A lone tyrosine supplied the only aromatic ring at this site on a protease inhibitor I42 family protein from a Sphingobacteriaceae bacterium. It sat in an acidic loop, beside strands that mixed isoleucines with polar and charged side chains.

Target sequence: MKNLFFIVALFLASCSYQTIKVNDAQPCKVKLNKKFRINLPEDHRTGYTWQLNDEYDKSLLDRMNTVWEGNDNGVYFYFTAVKPGITILNFTSRNYNDINSIKEITIKVSED

Starting antibody Fv: VH: QVQLQQPGAELVQPGTSVRLSCKASGYSLNLYYIHWVKQRPGQGLEWIGEIVSMFDHVNYNEKFKTKATLTVDKSSSTAYMQLSSLTSEDSAVYYCTRRIFSTFGLNYWGQGTLVTVSA VL: DIQMTQSPASLSASVGETVTITCRASGNIDGLVAWYQQKQGKSPQLLVYNVNFLADGVPSRFSGSESGTQYSLKINSLQPEDFGSYYCQHSFSGGTTFGSGTKLELK

The predicted pose of the binder on its target:
Amino acid sequence: MKNLFFIVALFLASCSYQTIKVNDAQPCKVKLNKKFRINLPEDHRTGYTWQLNDEYDKSLLDRMNTVWEGNDNGVYFYFTAVKPGITILNFTSRNYNDINSIKEITIKVSED
Amino acid sequence: QVQLQQPGAELVQPGTSVRLSCKASGYSLNLYYIHWVKQRPGQGLEWIGEIVSMFDHVNYNEKFKTKATLTVDKSSSTAYMQLSSLTSEDSAVYYCTRRIFSTFGLNYWGQGTLVTVSA
Amino acid sequence: DIQMTQSPASLSASVGETVTITCRASGNIDGLVAWYQQKQGKSPQLLVYNVNFLADGVPSRFSGSESGTQYSLKINSLQPEDFGSYYCQHSFSGGTTFGSGTKLELK
Repeated sequence: MKNLFFIVALFLASCSYQTIKVNDAQPCKVKLNKKFRINLPEDHRTGYTWQLNDEYDKSLLDRMNTVWEGNDNGVYFYFTAVKPGITILNFTSRNYNDINSIKEITIKVSED
Repeated sequence: QVQLQQPGAELVQPGTSVRLSCKASGYSLNLYYIHWVKQRPGQGLEWIGEIVSMFDHVNYNEKFKTKATLTVDKSSSTAYMQLSSLTSEDSAVYYCTRRIFSTFGLNYWGQGTLVTVSA
Repeated sequence: DIQMTQSPASLSASVGETVTITCRASGNIDGLVAWYQQKQGKSPQLLVYNVNFLADGVPSRFSGSESGTQYSLKINSLQPEDFGSYYCQHSFSGGTTFGSGTKLELK
């Protein structure tokens, strides 16, 4: 009796995103055609929220959704890397016209 | 239009201080890093430091830490650099300059202020 | 601390020639390199950023490249307005370093 063992490789594609935090080493390197997210601390009891300045190089990065995950987890900005190159993401923490913080994250998109 | 306006010249005495101005127009100064650059006659560019007013975040070239003090007046959209204890080595053109958000390249330059330190 | 060693210090060339100016970084700088032109008596002007991206309005006869820690600015078919001084720059969060400069003179 032969036990024929067919291993079906189930590719469980995890939709895990590379998560980048402000204290990570920069430039932050991401792979072409991969999705990533930026996590910033954001506590809504302060009245301040992060906004992405739209002057980054949009030919390199497609901006996806932005999701607030509660006062303890903060906010997530999602992107797809679509072209090799380097750009800076500039974020401002705002309460209307009152700005209390700026964060910059340098992204390097590499092939493969 | 982004513009950085600097006075053309300052004549000063050794041992004194001078405060150089850089008036910004066409944008909100408190969101951008303003850089200061020194150039002695016939010589190259030396980076002095950078400032953005929102966090009182100032970074200096170590060579200039005790020579230069960078400040910003948000109400007048003016960046300032004070040079202290002036000597003949401080005689130079001083530029203010600014990058855009997407790159570290310095896109906008003031016309420069010629500082002459004379006895 | 990253140092940028620029060469040559001076260069004589004729209109229509092609020239190359180089900067060597003392360590890895991840392509965070810009190039500036400064004409006599004028402020510097950005030519190239991030190794090989042309600033707005810069003619395509200018190009940048990298090989390891060496960075180059190439000017094809020199025009009369291209004579002046050139500087490389490394910049990143918290710091900026210029090369010593190259004076490009009409032969």

Structures and outcomes alike were computed, with a prediction rather than an experiment settling each comparison. H: and L: mark the antibody's heavy and light chains, target residues carry no prefix, and numbering is sequential along each chain.

At the start, H:S102 in CDR-H3 lay against that tyrosine, Y56, and paired its backbone with I88, while H:R99 formed a salt bridge with E104. CDR-H1 and CDR-H2 covered I99 and I102, and the light chain met I86, K29 and K108. Each step was made on the incumbent, the best design so far.

## Step 1: CDR-H2 and CDR-L2

H:F55I + L:N50M ranked far worse than the start. H:F55 had rested on S101 and I102, while L:N50 had touched I86 and hydrogen-bonded to its backbone. Methionine lacks the amide for that bond, but the variant could not be placed reliably, so neither substitution could be singled out.

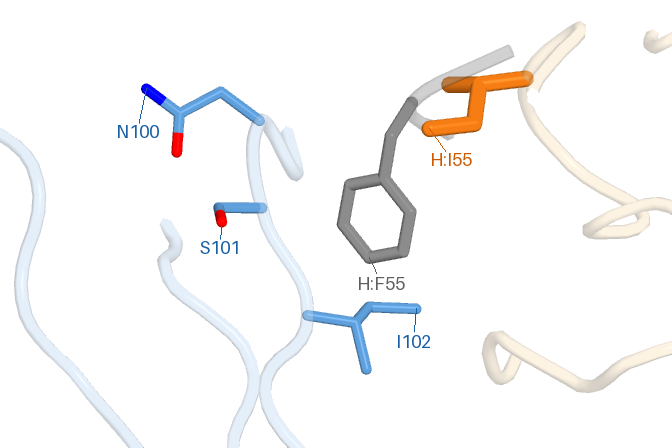
H:F55I laid onto the earlier pose, with the old side chain gray, the new one orange, and target residues N100, S101 and I102 blue. These views use one predicted model apiece and draw its polar contacts as dashes; the text goes by what most predictions agree on, which may be fewer bonds.

## Step 2: CDR-H3

H:F101T left the ranking essentially unchanged and was not kept. The ring had lain across N53, E55 and N90. Threonine gave up N53 but hydrogen-bonded to E55 and, through its backbone, to N90, while H:R99 reached I88 and N90. The new bonds may have offset the lost packing.

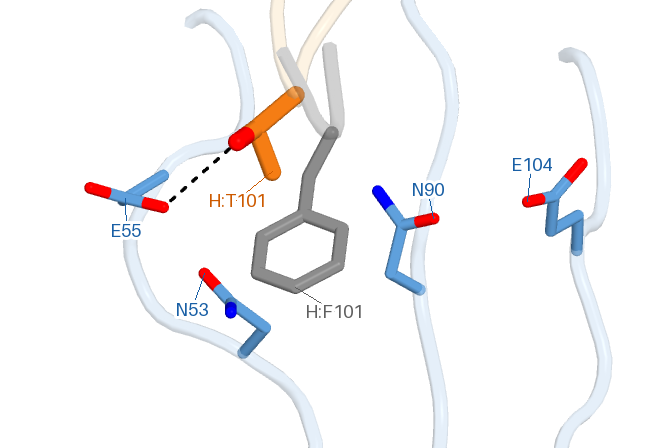
H:F101T beside N53, E55, N90 and E104.

## Step 3: CDR-H1

With H:L29S + H:N30D the modelled interface improved, giving a new incumbent. Neither position held a steady target contact before or after. Nearby, H:Y33 gained a hydrogen bond to E104, H:L31 left I99, and H:Y32 lost its bond to E55. The benefit was presumably indirect, perhaps a resettling of the loop.

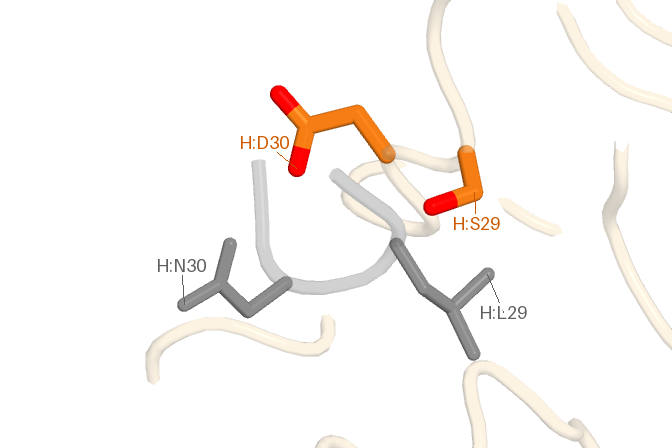
H:L29S + H:N30D, with the old binder laid onto the new pose and no target residue near enough to draw.

## Step 4: CDR-H3

H:F101L ranked better and was carried forward. Leucine preserved the packing against N53, E55 and N90 and added a backbone hydrogen bond to N90. H:S102 also paired its backbone with E55, and L:S93 bonded to E104. A medium-sized aliphatic side chain apparently covered this patch while letting the main chain settle closer.

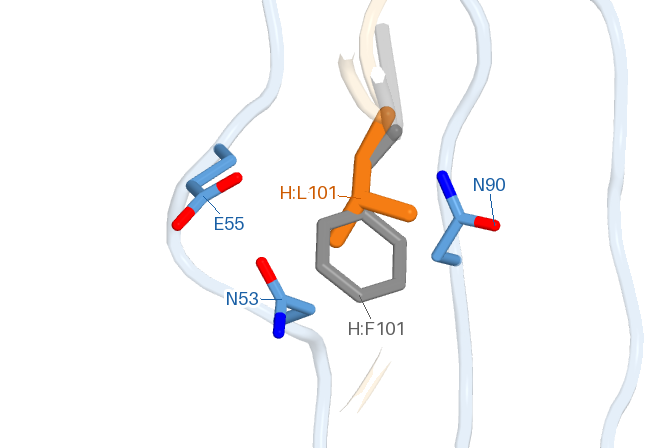
H:F101L with N53, E55 and N90.

## Step 5: CDR-L1 and CDR-L2

L:G31S + L:N50R + L:F53Y was predicted to destabilize the complex severely and was discarded. L:G31 had only grazed I86 and K108, as L:F53 had P84 and G85. No trustworthy pose emerged to explain the result. As in step 1, L:N50 had been replaced, which cast suspicion on the loss of its fit at I86.

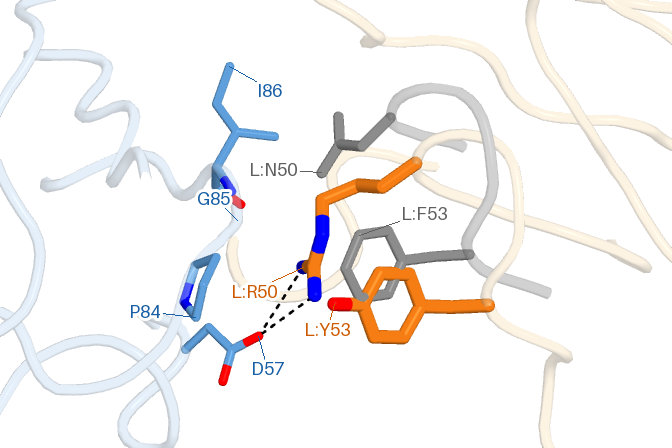
L:N50R + L:F53Y near D57, P84, G85 and I86.

## Step 6: CDR-L1

L:N28Q + L:G31D ranked worse, so the incumbent stood. L:Q28 lost a faint contact with K29. L:D31 formed a salt bridge with K108, but its neighbour L:D30 lost both its bridge to K29 and its backbone bond to K108. The added charge pair seemed a poor exchange for the existing arrangement.

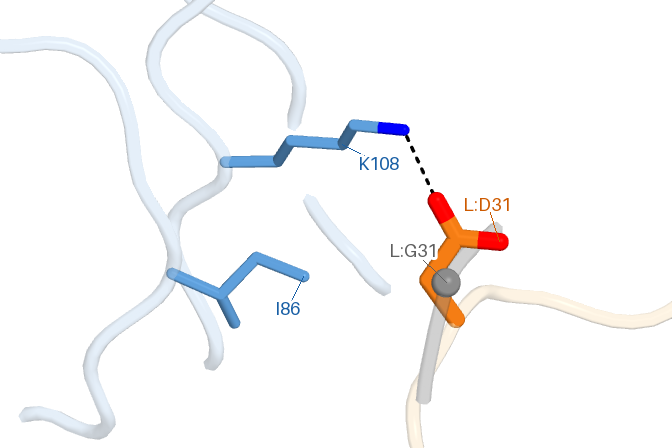
L:G31D beside I86 and K108.

## Step 7: CDR-H3 and CDR-L1

The pair H:L101M + L:D30L was expected to hurt and was dropped. Methionine held E55 and N90 but missed N53. L:L30 kept the backbone bond to K108 and lay against P27 and K29, yet had no charge to offer K29. Either loss might have outweighed the contacts gained elsewhere in the heavy chain.

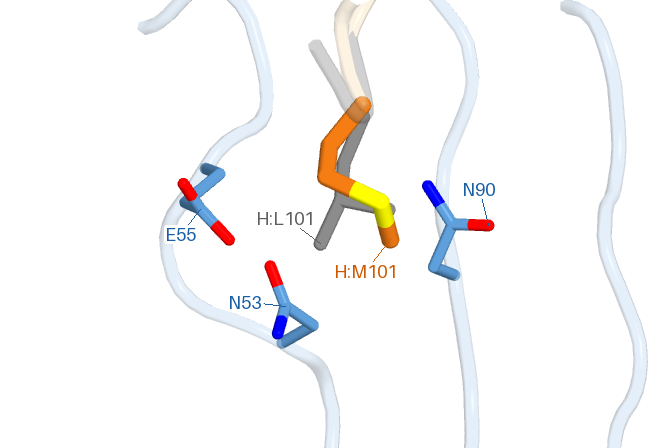
H:L101M with N53, E55 and N90.

## Step 8: CDR-H2

H:M54A + H:F55I was predicted to stabilize the complex and became the incumbent. Alanine still reached I99. H:F55 had by then shifted onto N100, whereas isoleucine met I99 and I102, a plausible match of aliphatic surfaces. H:Y33 also gained a hydrogen bond to N90. This made L:N50M the likelier culprit in step 1, although the backgrounds differed.

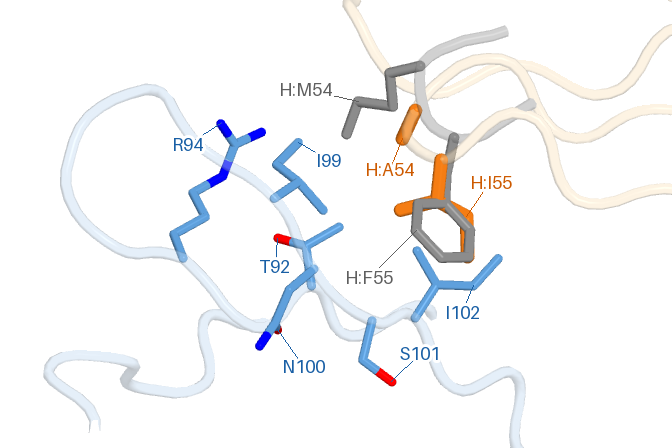
H:M54A + H:F55I near I99, N100, S101 and I102.

## Step 9: CDR-L1

Under L:L32Q the modelled interface deteriorated, and leucine stayed. It had packed against I86, whereas glutamine merely brushed P27, I86 and T106. L:N50 also lost its packing on I86, and H:Y33 its bond to N90. This single substitution suggested that I86 favoured a nonpolar partner here.

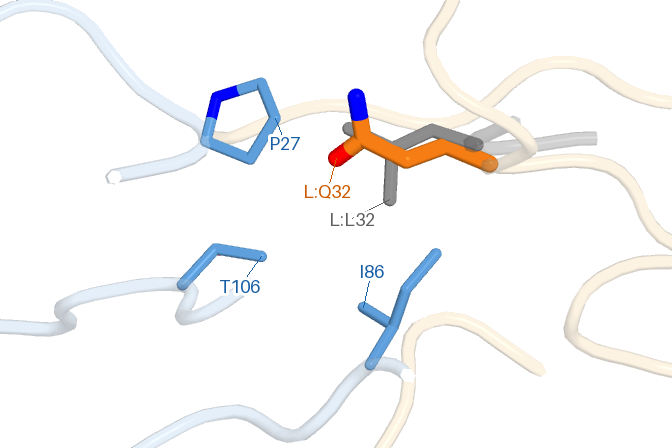
L:L32Q among P27, I86 and T106.

## Step 10: CDR-H3 and CDR-L1

H:L101Y + H:S102D + L:G31V ranked far worse and was set aside. H:L101 had covered N53, E55 and N90, and H:S102 had made backbone bonds to E55 and I88. The variant's position was too uncertain to read contacts from. Aspartate near the acidic E55 and D57 may have been repelled, though added bulk at either other position could also have mattered.

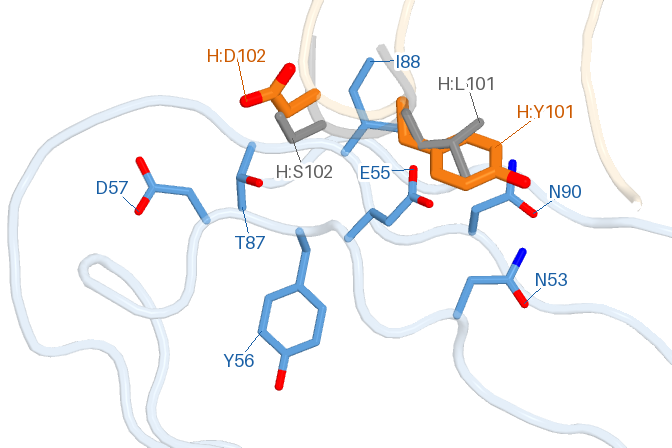
H:L101Y + H:S102D near E55, Y56, D57, I88 and N90.

## Step 11: CDR-H1

H:L31A + H:Y33S was expected to hurt greatly and was rejected. H:L31 had leaned on N90, while H:Y33 had bonded to N90 and lain against E104. Alanine only skimmed T92 and I102, and serine made no lasting contact. Other contacts with I102, E55 and E104 vanished too, so the shorter side chains probably left this face poorly supported.

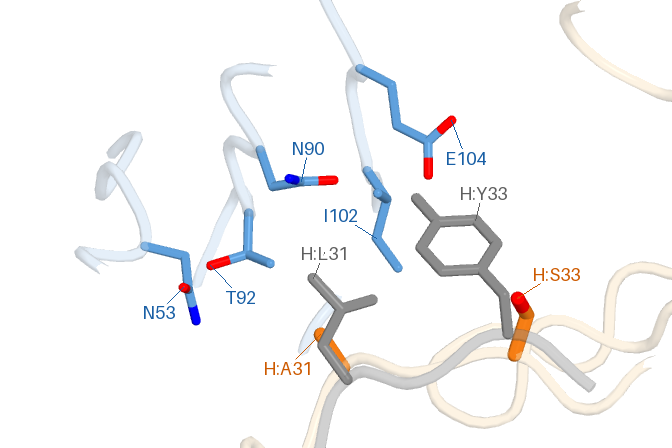
H:L31A + H:Y33S with N90, T92, I102 and E104.

## Step 12: CDR-H1 and CDR-L1

With H:S29K + L:L32Y the modelled interface deteriorated sharply, leaving the incumbent in place. Lysine found no partner where serine had lightly touched N53 and E55. Tyrosine lay on P27 and T106 instead of I86, and the backbone bonds from H:S102 to E55 and L:D30 to K108 disappeared. As in step 9, uncovering I86 was a possible cause.

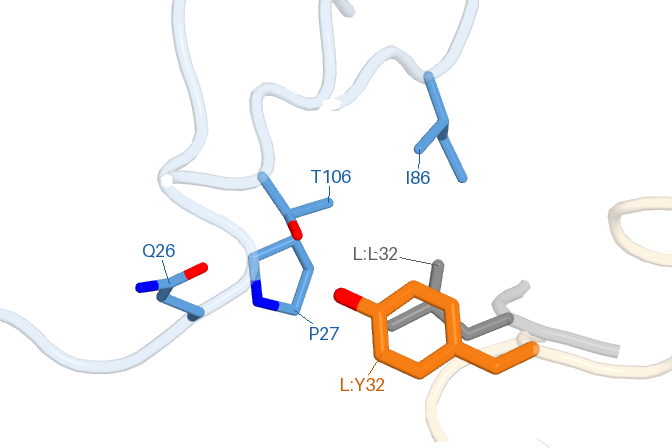
L:L32Y beside Q26, P27, I86 and T106.

## Step 13: CDR-H1 and CDR-H3

H:S29R + H:S102W + H:F104L ranked far worse and went no further. Arginine gained a salt bridge with E55, and leucine took over the ring's contact with I88. Tryptophan covered E55 and Y56 but lacked serine's backbone bond to E55. The bonds from H:Y33 to N90 and L:S93 to E104 also broke. These mixed changes did not fully explain so large a fall.

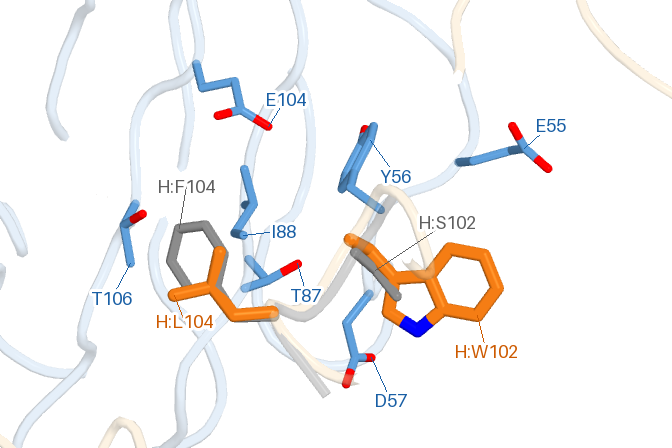
H:S102W + H:F104L near E55, Y56 and I88.

## Step 14: The heavy-chain CDRs

H:L31V + H:A54G + H:I100M was expected to help and was adopted. H:V31 sat on I102, where leucine had met N90. Glycine scarcely reached I99, and position H:100 had no steady contact in either form. H:V52 left I102, and the backbone bonds from H:L101 to N90 and H:S102 to E55 were lost. The contacts offered no clear reason for the gain, but those bonds were evidently dispensable here.

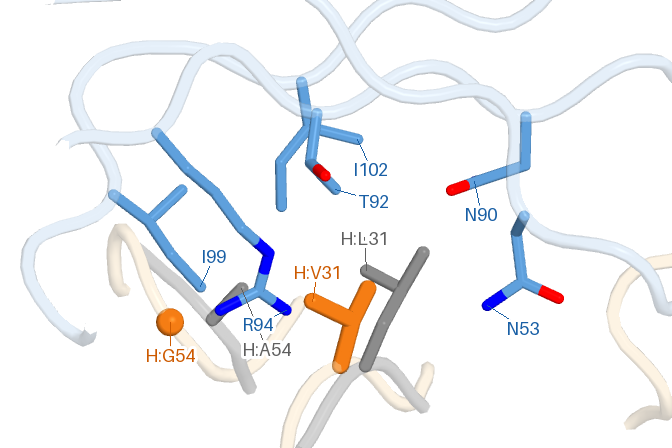
H:L31V + H:A54G with N90, T92, I99 and I102.

## Step 15: CDR-H1 and CDR-H3

H:Y33E + H:T103W was predicted to destabilize the complex markedly and was not retained. H:Y33 had hydrogen-bonded to N90 and E104, while H:T103 had hardly met I88. No dependable pose was found. Glutamate may have repelled E104, or tryptophan may have crowded the loop.

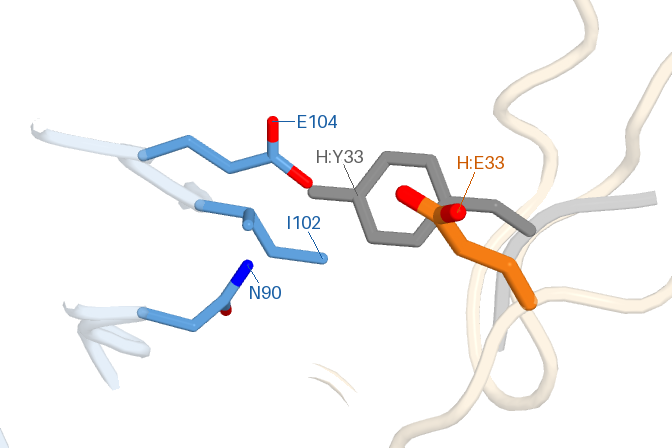
H:Y33E beside N90, I102 and E104.

## Step 16: CDR-H2 and CDR-L1

H:H57R + L:G31E ranked about level with the incumbent, which stayed. Arginine bonded to the backbone of I102, where histidine had made no steady contact, and glutamate formed a salt bridge with K108. As in step 6, however, L:D30 lost its backbone bond to K108. Gains and loss appeared to cancel.

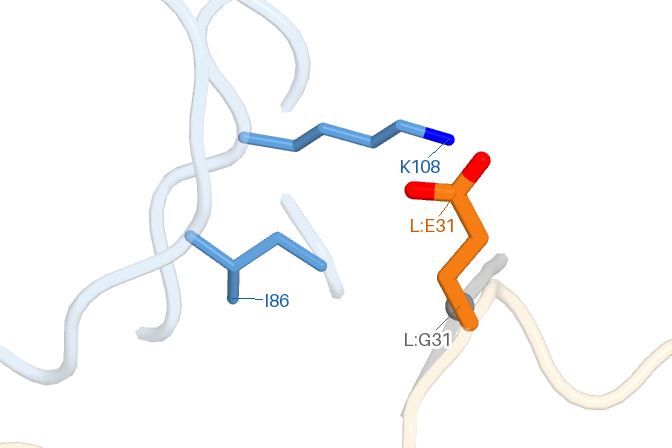
L:G31E with I86 and K108.

## Step 17: CDR-H1 and CDR-H2

H:S28T + H:D56G made no appreciable difference to the modelled interface and was not taken up. Neither original residue had engaged the target. Threonine just reached E55, glycine stayed clear, and H:V52 regained I102. Both positions seemed peripheral.

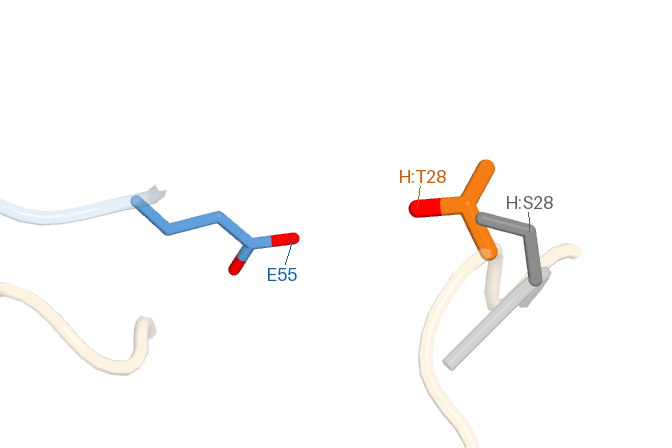
H:S28T near E55.

## The resulting design

The best design came from step 14 and ranked far better than the start. It carried H:L29S + H:N30D + H:L31V + H:M54G + H:F55I + H:I100M + H:F101L, with the light chain unchanged. In its confidently predicted interface, H:D30 formed a salt bridge with R94, which had not appeared when that substitution was introduced.

Final sequence: VH: QVQLQQPGAELVQPGTSVRLSCKASGYSSDVYYIHWVKQRPGQGLEWIGEIVSGIDHVNYNEKFKTKATLTVDKSSSTAYMQLSSLTSEDSAVYYCTRRMLSTFGLNYWGQGTLVTVSA VL: DIQMTQSPASLSASVGETVTITCRASGNIDGLVAWYQQKQGKSPQLLVYNVNFLADGVPSRFSGSESGTQYSLKINSLQPEDFGSYYCQHSFSGGTTFGSGTKLELK

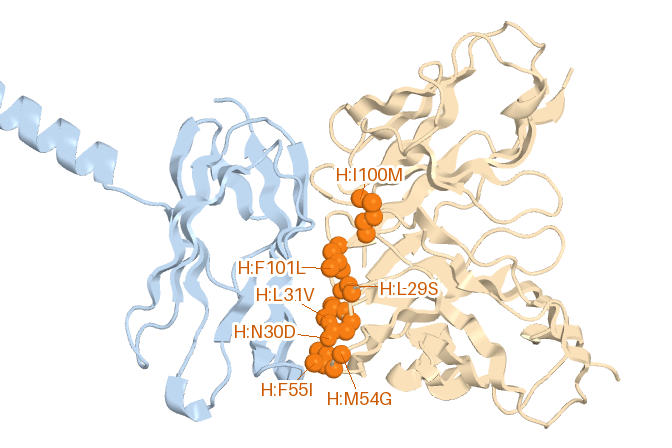
The final complex, with the target pale blue, the binder pale orange, and side chains that differ from the start as orange spheres.

## What the target wanted

In CDR-H3, the predictions favoured leucine at H:101 over N53, E55 and N90, the only gain traced to a single substitution. Around it they retained a positive H:R99 opposite E104, a small H:S102 beside Y56 with its backbone paired to I88, and a hydrophobic H:F104 on I88. Elsewhere in the heavy chain they favoured tyrosine at H:33 to link N90 and E104, branched aliphatic residues at H:31 and H:55 for the I99 and I102 patch, and an acid at H:30 near R94, although this evidence came from combined substitutions.

In the light chain, the predictions favoured holding I86 with the nonpolar L:L32 and the amide of L:N50, with the acidic L:D30 facing K29.

The changes to avoid were a polar or aromatic replacement for L:L32, any loss of L:N50 or H:Y33, and bulk or negative charge at H:102, though only L:L32Q was tested alone. Extra salt bridges to K108 or E55 brought no predicted gain in the variants that made them, each of which also gave up existing hydrogen bonds.